# Fitting a minibinder to an RNase H type-1 domain

This site on an RNase H type-1 domain-containing protein mixes greasy and charged chemistry. Aliphatic and aromatic side chains on its strands and helices lie close to lysines and arginines, so a binder must cover nonpolar surface while compensating any polar groups it shields from water.

Target sequence: MKKIDIYIYTLTHSRGRGPAVYKAVLEFIRSNGTPYTLEIDGFDLETTRNRITIQAAVMAMRRIKLNEAYEIRIHADSDYFARMLKGTKVYAQHEWKTAAGKEIANEDLWKQIYIFTQTNKVTADTDQMERYECRKELEEKLCSCTN

Starting binder, 81 residues: EIPFFEPPTKEDAKIYAKNLKEFAKEKGVDPKVLEGLDTNDPKGVENKLYTLLAIPDIKDAIKLQKEIDKEVEEMRKKKAQ

Here is the predicted structure of the unmutated complex.
Amino acid sequence: MKKIDIYIYTLTHSRGRGPAVYKAVLEFIRSNGTPYTLEIDGFDLETTRNRITIQAAVMAMRRIKLNEAYEIRIHADSDYFARMLKGTKVYAQHEWKTAAGKEIANEDLWKQIYIFTQTNKVTADTDQMERYECRKELEEKLCSCTN
Amino acid sequence: EIPFFEPPTKEDAKIYAKNLKEFAKEKGVDPKVLEGLDTNDPKGVENKLYTLLAIPDIKDAIKLQKEIDKEVEEMRKKKAQ
């Protein structure tokens, strides 16, 4: 199974809902050992840190042609994302509801993540975030989109 | 060998814009979503693509991108002749 790495970087100054930006770097190592990278970015003026992280993952995985199954390894500094990703099958089995019968937060985006996990191996961790570090770029982008 | 859809070039922007307009019409999307679409601005048409795809069904998103990529390849083959 061929491997794809996705590095997700987000920035928001809001504790709750507010502006946020992201950059995702998709990396594929060719058979000759040389890397290929694709960068995407985006923003949302009214979102949360948790939600923009999921959005970045969805937008990144949509760039994958899906001609075959891949091992998609997502690197994001988000314990929330890693925990929710591990639980997507169970959430789907329970119709995206908590034990109390309430909808899981960000259900709309997690449903999209789930589709990718059905035909690919999708994992997440918080490792190797220094590889494409871009905080200064994100600070400039966040400033630009809020003015 | 590369498993990613490439971002559009300036030459690709008109193909993207045409396909975005057709998709929006087919799906009944409010045409105001595509206001300000500039066929000379490849980053702008790419941003509109992802705006449309962030809400719609992911299967439709993948289908649309595949149709665009096919048409771009056909255009590039013609130019290489």
């Amino acid at each position: 199974m061929k491997k794809i790495d996705i590095y997700i970087y987000t920035l928001t100054h809001s504790r709750g809902r507010g502006p946020a930006v992201y950059k995702a770097v998709l990396e594929f190592i060719r058979s000759n050992g040389t890397p290929y990278t694709l960068e995407i970015d985006g923003f949302d003026l009214e979102t949360t840190r948790n939600r923009i992280t999921i959005q970045a993952a969805v937008m990144a995985m949509r760039r994958i042609k899906l001609n075959e199954a891949y091992e998609i390894r997502i690197h994001a500094d988000s314990d929330y994302f890693a925990r929710m990703l591990k639980g997507t099958k169970v959430y789907a089995q329970h119709e995206w509801k908590t034990a109390a019968g309430k909808e899981i937060a960000n259900e709309d985006l997690w449903k999209q993540i789930y589709i990718f996990t059905q035909t690919n191996k999708v994992t997440a961790d918080t490792d190797q975030m220094e590889r494409y570090e871009c905080r200064k770029e994100l600070e400039e982008k966040l400033c630009s989109c809020t003015n | 060998e590369i498993p990613f859809f490439e971002p559009p070039t300036k030459e690709d922007a008109k193909i993207y814009a045409k396909n975005l307009k057709e998709f929006a019409k087919e799906k009944g999307v409010d045409p105001k979503v595509l206001e300000g679409l500039d066929t000379n601005d490849p980053k702008g048409v790419e941003n509109k693509l992802y705006t449309l795809l962030a809400i719609p069904d992911i299967k439709d998103a993948i289908k649309l991108q595949k149709e665009i990529d096919k048409e771009v390849e056909e255009m590039r083959k013609k130019k290489a002749q």

All structures and binding effects here are computed and scored by a model, not measured. Each mutant is made from the baseline, the best design so far, and compared with it.

## K43E and A54L

In binder helix 2, Lys43 only grazes target Asp41, and Ala54 hardly reaches target Gln112. The pair of substitutions is predicted to stabilize the complex and enters the baseline. Leu54 lies against target Lys111, Gln112 and Ile115, while Glu43 finds no lasting partner. Leucine's extra nonpolar surface may help, though neither substitution is tested alone.

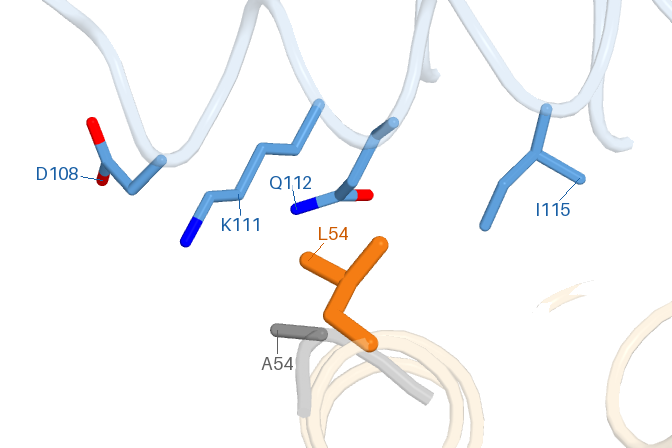
A54L, with the old binder laid onto the new pose: old side chain gray, new one orange, and target Asp108, Lys111, Gln112 and Ile115 blue. Throughout, dashed lines are the polar contacts of just the one model drawn; the description keeps to bonds found in a majority of the models.

## F4E and F5Y

In the binder's N-terminal loop, Phe4 nestles among target Ile4, Leu26, Glu27, Phe28, Tyr36, Leu38 and Ile64. Its neighbor Phe5 touches target Lys65 and shares a backbone hydrogen bond with Arg63. The mutant is inferior by the score and is dropped. The model cannot place it reliably; burying a carboxylate in a greasy pocket is a plausible cause.

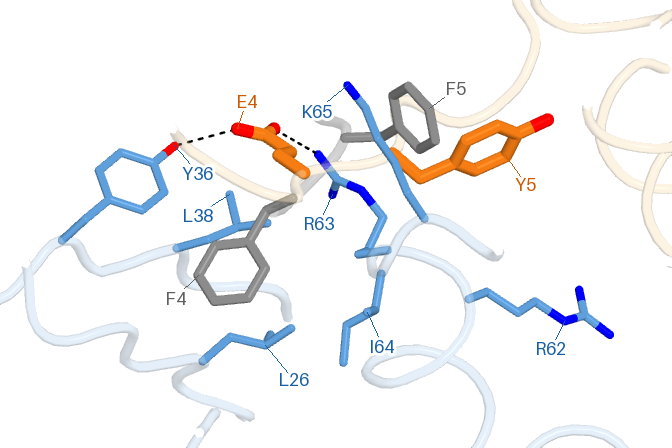
F4E and F5Y near target Leu26, Tyr36, Leu38 and Arg63.

## I58Y

Ile58, in binder helix 3, rests on target Tyr114, Ile115 and Gln118. Predicted affinity is about the same, so isoleucine stays. Tyr58 touches only Gln118 and hydrogen-bonds to it, apparently an even trade for the lost packing.

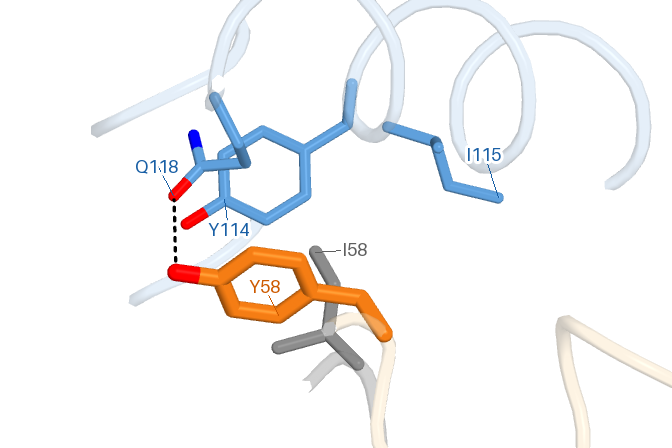
I58Y beside target Tyr114, Ile115 and Gln118.

## P3Y and I62L

Binder loop residue Pro3 touches target Ile4, Phe28 and Tyr70 and pairs with the backbone of Lys65. In helix 3, binder Ile62 meets target Thr119. This mutant is expected to be a weaker binder and is set aside. Leu62 keeps its contact, while Tyr3 hydrogen-bonds to target Lys2 but leaves Ile4, perhaps because the larger ring fits less snugly.

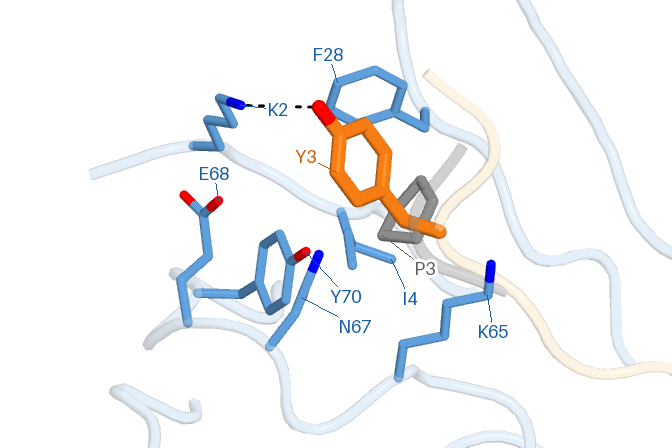
P3Y among target Lys2, Ile4, Phe28, Lys65 and Tyr70.

## F5D

Binder Phe5 leans on target Lys65 and bonds backbone to backbone with Arg63. The score hardly moves, and the baseline stands. Asp5 keeps both contacts and adds a salt bridge to Arg63, but binder Glu6 loses its hydrogen bonds and binder Glu73 its salt bridge. Gains and losses may cancel, and the ring seems dispensable.

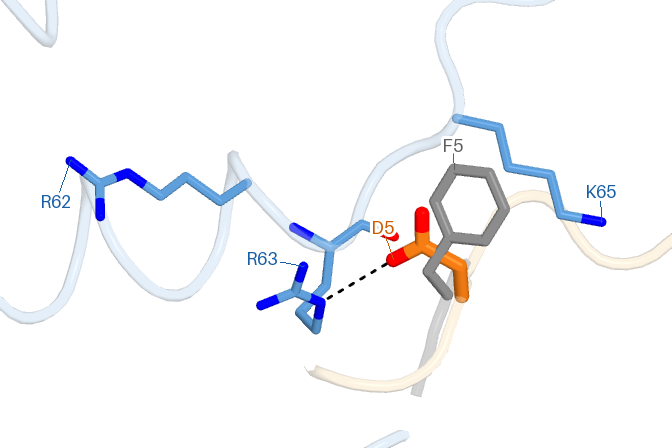
F5D beside target Arg62, Arg63 and Lys65.

## L20I and V29I

Neither Leu20 in binder helix 1 nor Val29 in a binder loop has a steady partner on the target. Together the substitutions are expected to enhance affinity, and both are kept. The isoleucines also stay off the interface, while contacts elsewhere shift both ways, with binder Glu43 now reaching target Met59. Altered internal packing is possible, but the contacts do not explain the gain.

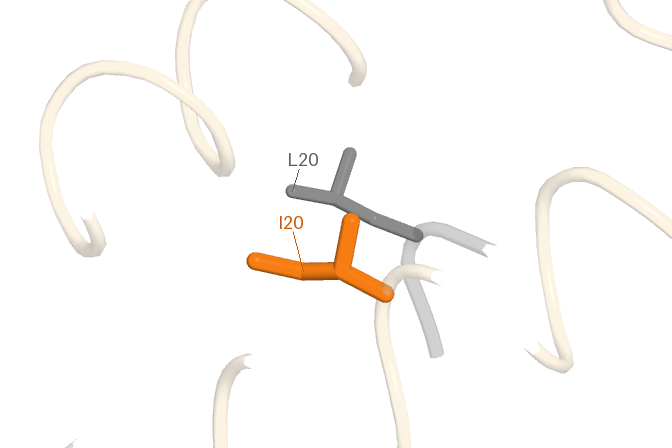
L20I, with no target residue close enough to draw.

## F5V and L54R

Binder Phe5 now lies along target Arg63, Ile64 and Lys65, and binder Leu54 covers target Lys111 and Ile115. The combination is predicted to destabilize the complex and is discarded. Val5 keeps the backbone bond but loses Ile64, and Arg54 brings a positive charge near Lys111. Repulsion is a likely contributor, although valine may share the cost.

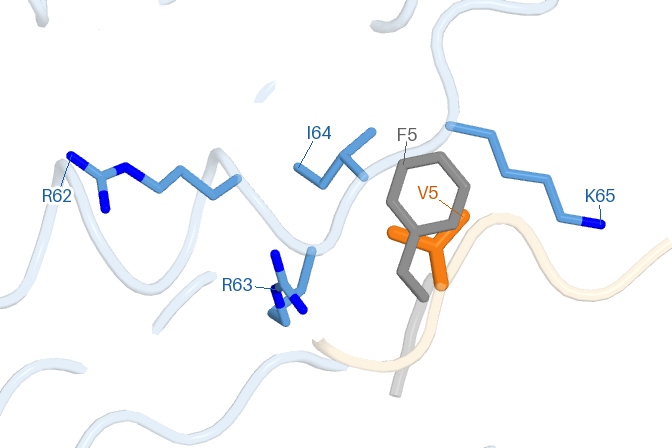
F5V alongside target Arg62, Arg63, Ile64 and Lys65.

## E46N

Glu46, in binder helix 2, forms a salt bridge with target Arg63. Replacing it is expected to reduce affinity sharply, so glutamate stays. Asn46 merely brushes target Arg62, and binder Glu6 loses its backbone hydrogen bond to Arg63. The shorter, neutral amide apparently cannot replace a carboxylate as the arginine's partner.

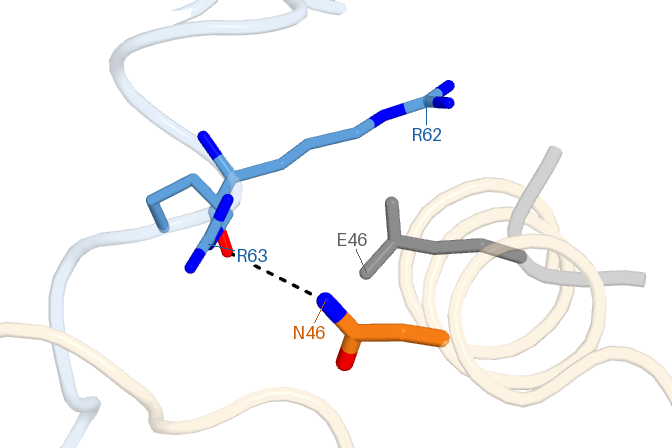
E46N near target Arg62 and Arg63.

## E43L

Binder Glu43 rests against target Met59. By the score, leucine is inferior, and it is not adopted. Leu43 still touches Met59, so direct contacts offer little explanation. Losing a negative charge near a basic stretch of the target may matter.

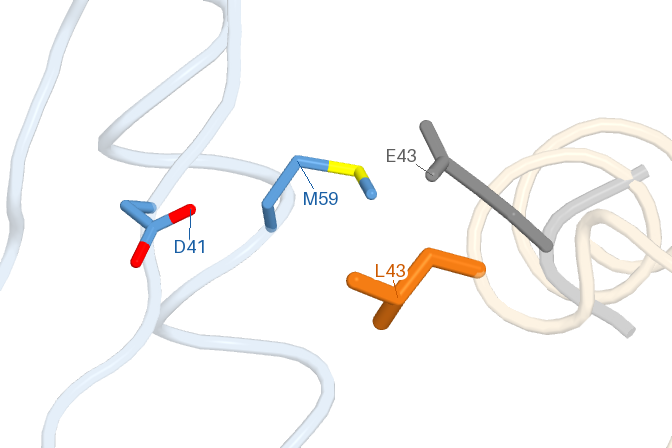
E43L near target Asp41 and Met59.

## F4S and E46L

Binder Phe4 fills the target's nonpolar pocket, and binder Glu46 pairs with target Arg63. A far weaker binder is expected, and the baseline is unchanged. No dependable pose emerges. Serine is probably too small and polar for the pocket, and leucine cannot form a salt bridge, but their costs cannot be separated here.

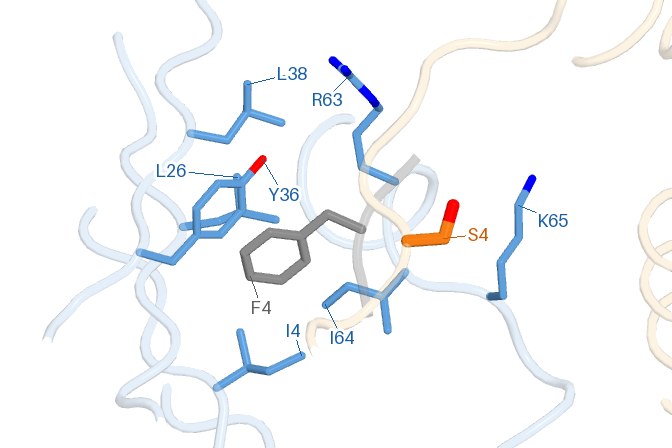
F4S with target Ile4, Leu26, Tyr36, Leu38 and Ile64.

## F5Y and N47K

Binder Phe5 runs along target Arg63 to Lys65, while Asn47 in binder helix 2 hydrogen-bonds to target Arg62. The pair is predicted to destabilize the complex greatly and is rejected. Tyr5 keeps its contacts and adds hydrogen bonds, whereas Lys47 has no stable partner. Suspicion falls on the lost bond and a positive charge facing arginine, though N47K is not isolated.

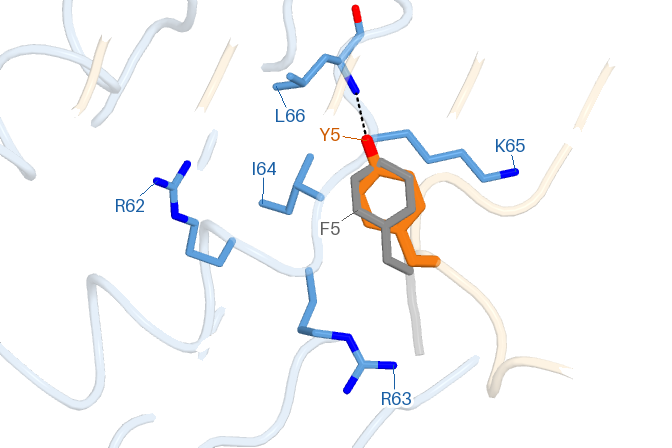
F5Y beside target Arg62 through Leu66.

## Y50W

Tyr50, in binder helix 2, lies against target Arg62 and Phe116, with hydrogen bonds to the Arg62 backbone and to Gln112. Tryptophan is expected to reduce affinity, so tyrosine remains. Trp50 keeps the packing but neither bond, suggesting that the bulkier indole suits this spot less well.

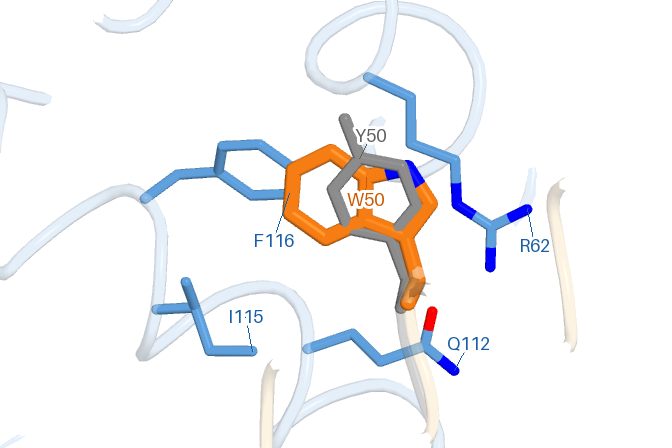
Y50W among target Arg62, Gln112, Ile115 and Phe116.

## I2V and P3V

In the binder's loop, Ile2 touches target Arg30 and Tyr36, and Pro3 touches target Ile4, Phe28 and Tyr70. Predicted stability is essentially unchanged, and neither substitution is kept. Val2 loses both partners and only skims target Lys65. Val3 retains Phe28, Tyr70 and the backbone bond to Lys65, so a compact side chain may suffice there.

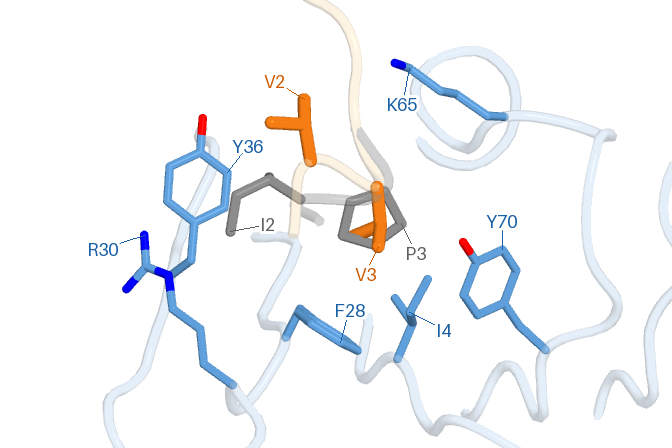
I2V and P3V near target Phe28, Arg30, Tyr36, Lys65 and Tyr70.

## F4Y

Binder Phe4 occupies the pocket between the target's strands and its Ile64. The mutant scores about level with the baseline, which is retained. Tyr4 keeps most of the packing, loses target Glu27 and Ile64, and hydrogen-bonds to the backbone of Phe28. The pocket seems to tolerate a hydroxyl that finds a partner.

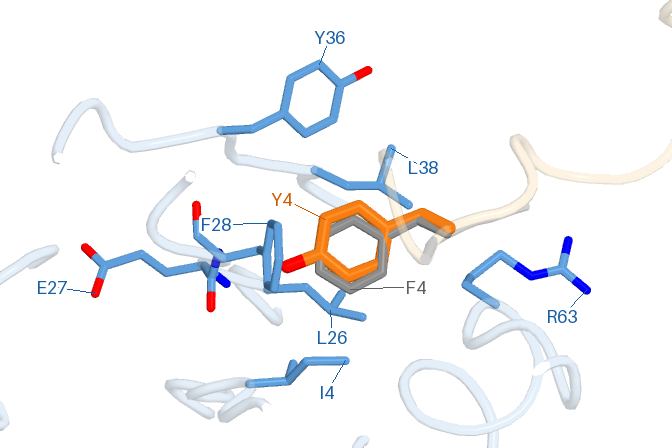
F4Y among target Ile4, Leu26, Phe28, Tyr36 and Leu38.

## F4N and F5E

Binder Phe4 sits in that same pocket, with Phe5 beside it on target Arg63 to Lys65. This mutant is far inferior by the score and goes no further. Its placement is uncertain, so contacts cannot be read. Since an acid was tolerated at position 5 earlier, losing the ring at position 4 is the likelier cause.

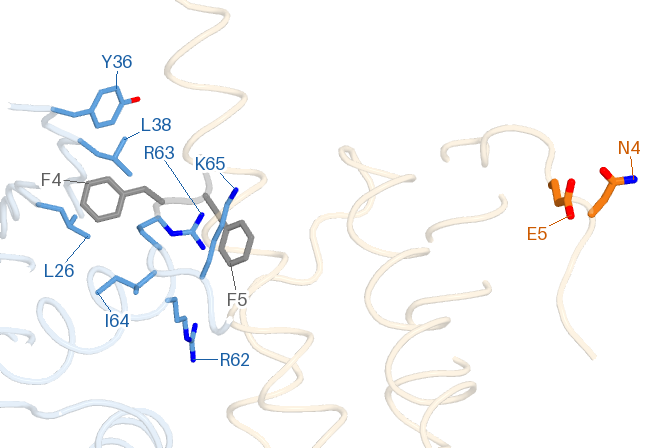
F4N and F5E, laid onto the baseline's pose, near target Leu26, Tyr36, Leu38 and Arg63.

## P3F and P7E

Both prolines lie in the binder's N-terminal loop, Pro3 against target Ile4, Phe28 and Tyr70, and Pro7 against target Arg63. The substitutions are expected to reduce affinity greatly and are dropped. Phe3 trades target Ile4 for Lys2, as tyrosine did, and Glu7 makes only glancing contact with target Ile40 and Arg63. Extra bulk and a floppier loop could both contribute.

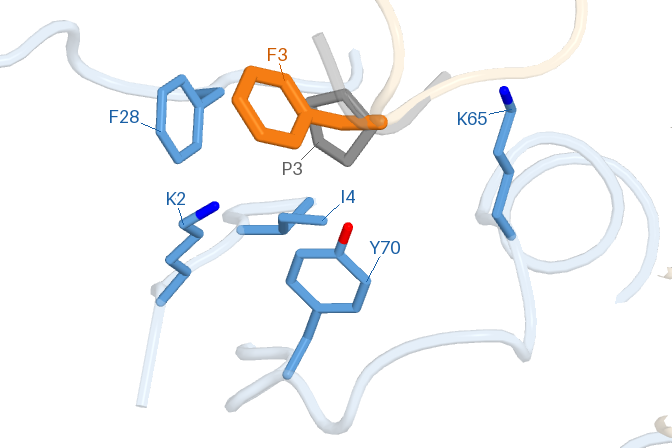
P3F among target Lys2, Ile4, Phe28, Lys65 and Tyr70.

## E43D

Binder Glu43 contacts target Met59. Shortening it makes no appreciable difference to predicted affinity, and glutamate stays. Asp43 has no persistent target contact. Taken with the leucine result, this suggests that charge or polarity matters more here than touching Met59.

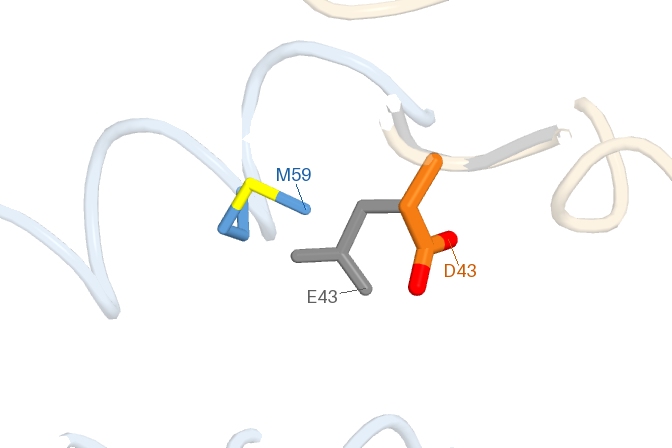
E43D near target Met59.

## Y16I

Tyr16, in binder helix 1, makes no sustained contact with the target. The mutant is expected to be a much stronger binder and becomes the baseline. Ile16 is also off the interface. Elsewhere, binder Leu54 gains target Gln112, binder Ile58 gains Ile115, and the backbone of binder Ile2 bonds to Lys65, while binder Phe5 and Glu43 lose contacts. These shifts do not explain so large a gain; the helices may settle differently against each other.

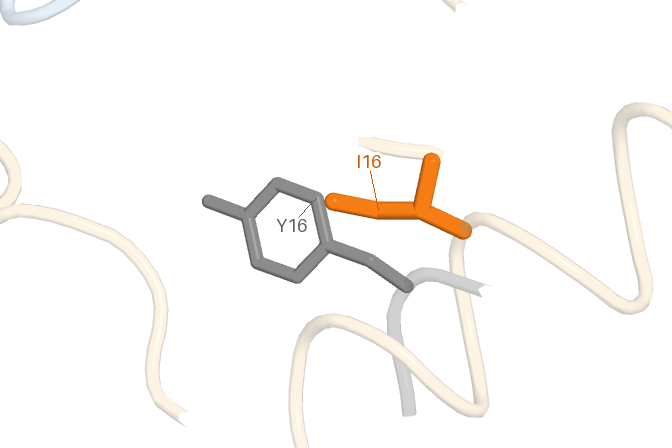
Y16I, with no target residue close enough to draw.

## The resulting design

The best design overall carries Y16I, L20I, V29I, K43E and A54L. It is far superior to the start by the score, and its interface is predicted with confidence.

Final sequence: EIPFFEPPTKEDAKIIAKNIKEFAKEKGIDPKVLEGLDTNDPEGVENKLYTLLLIPDIKDAIKLQKEIDKEVEEMRKKKAQ

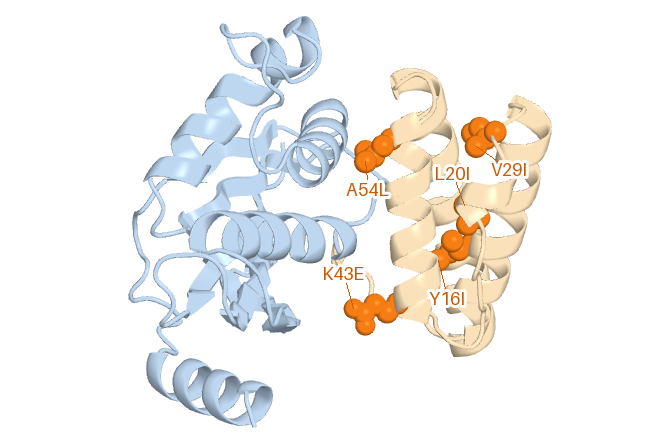
The whole final complex, with the target pale blue, the binder pale orange and the side chains that differ from the start as orange spheres.

## What this target wants from a binder

The predictions favor an aromatic ring, phenylalanine or tyrosine, at binder position 4, in the pocket lined by target Ile4, Leu26, Phe28, Tyr36 and Leu38. On either side, binder positions 3 and 5 form backbone hydrogen bonds with target Lys65 and Arg63. Position 3 appears to prefer a compact residue such as proline or valine, while position 5 is more permissive.

On binder helix 2, they favor Glu46 opposite target Arg63, the clearest single requirement, along with Tyr50 against target Arg62 and Phe116 and an acid at position 43. Paired substitutions give more tentative support to binder Asn47 and Leu54. On helix 3, position 58 accepts isoleucine or tyrosine. Residues away from the interface count too: isoleucine is favored at binder position 16, and jointly at 20 and 29.

The predictions argue against neutralizing binder Glu46, enlarging Tyr50 to tryptophan or placing leucine at 43. With the caution that paired substitutions require, they also disfavor nonaromatic polar residues at 4, large rings at 3, and positive charges at 47 or 54, where the target already presents arginine and lysine.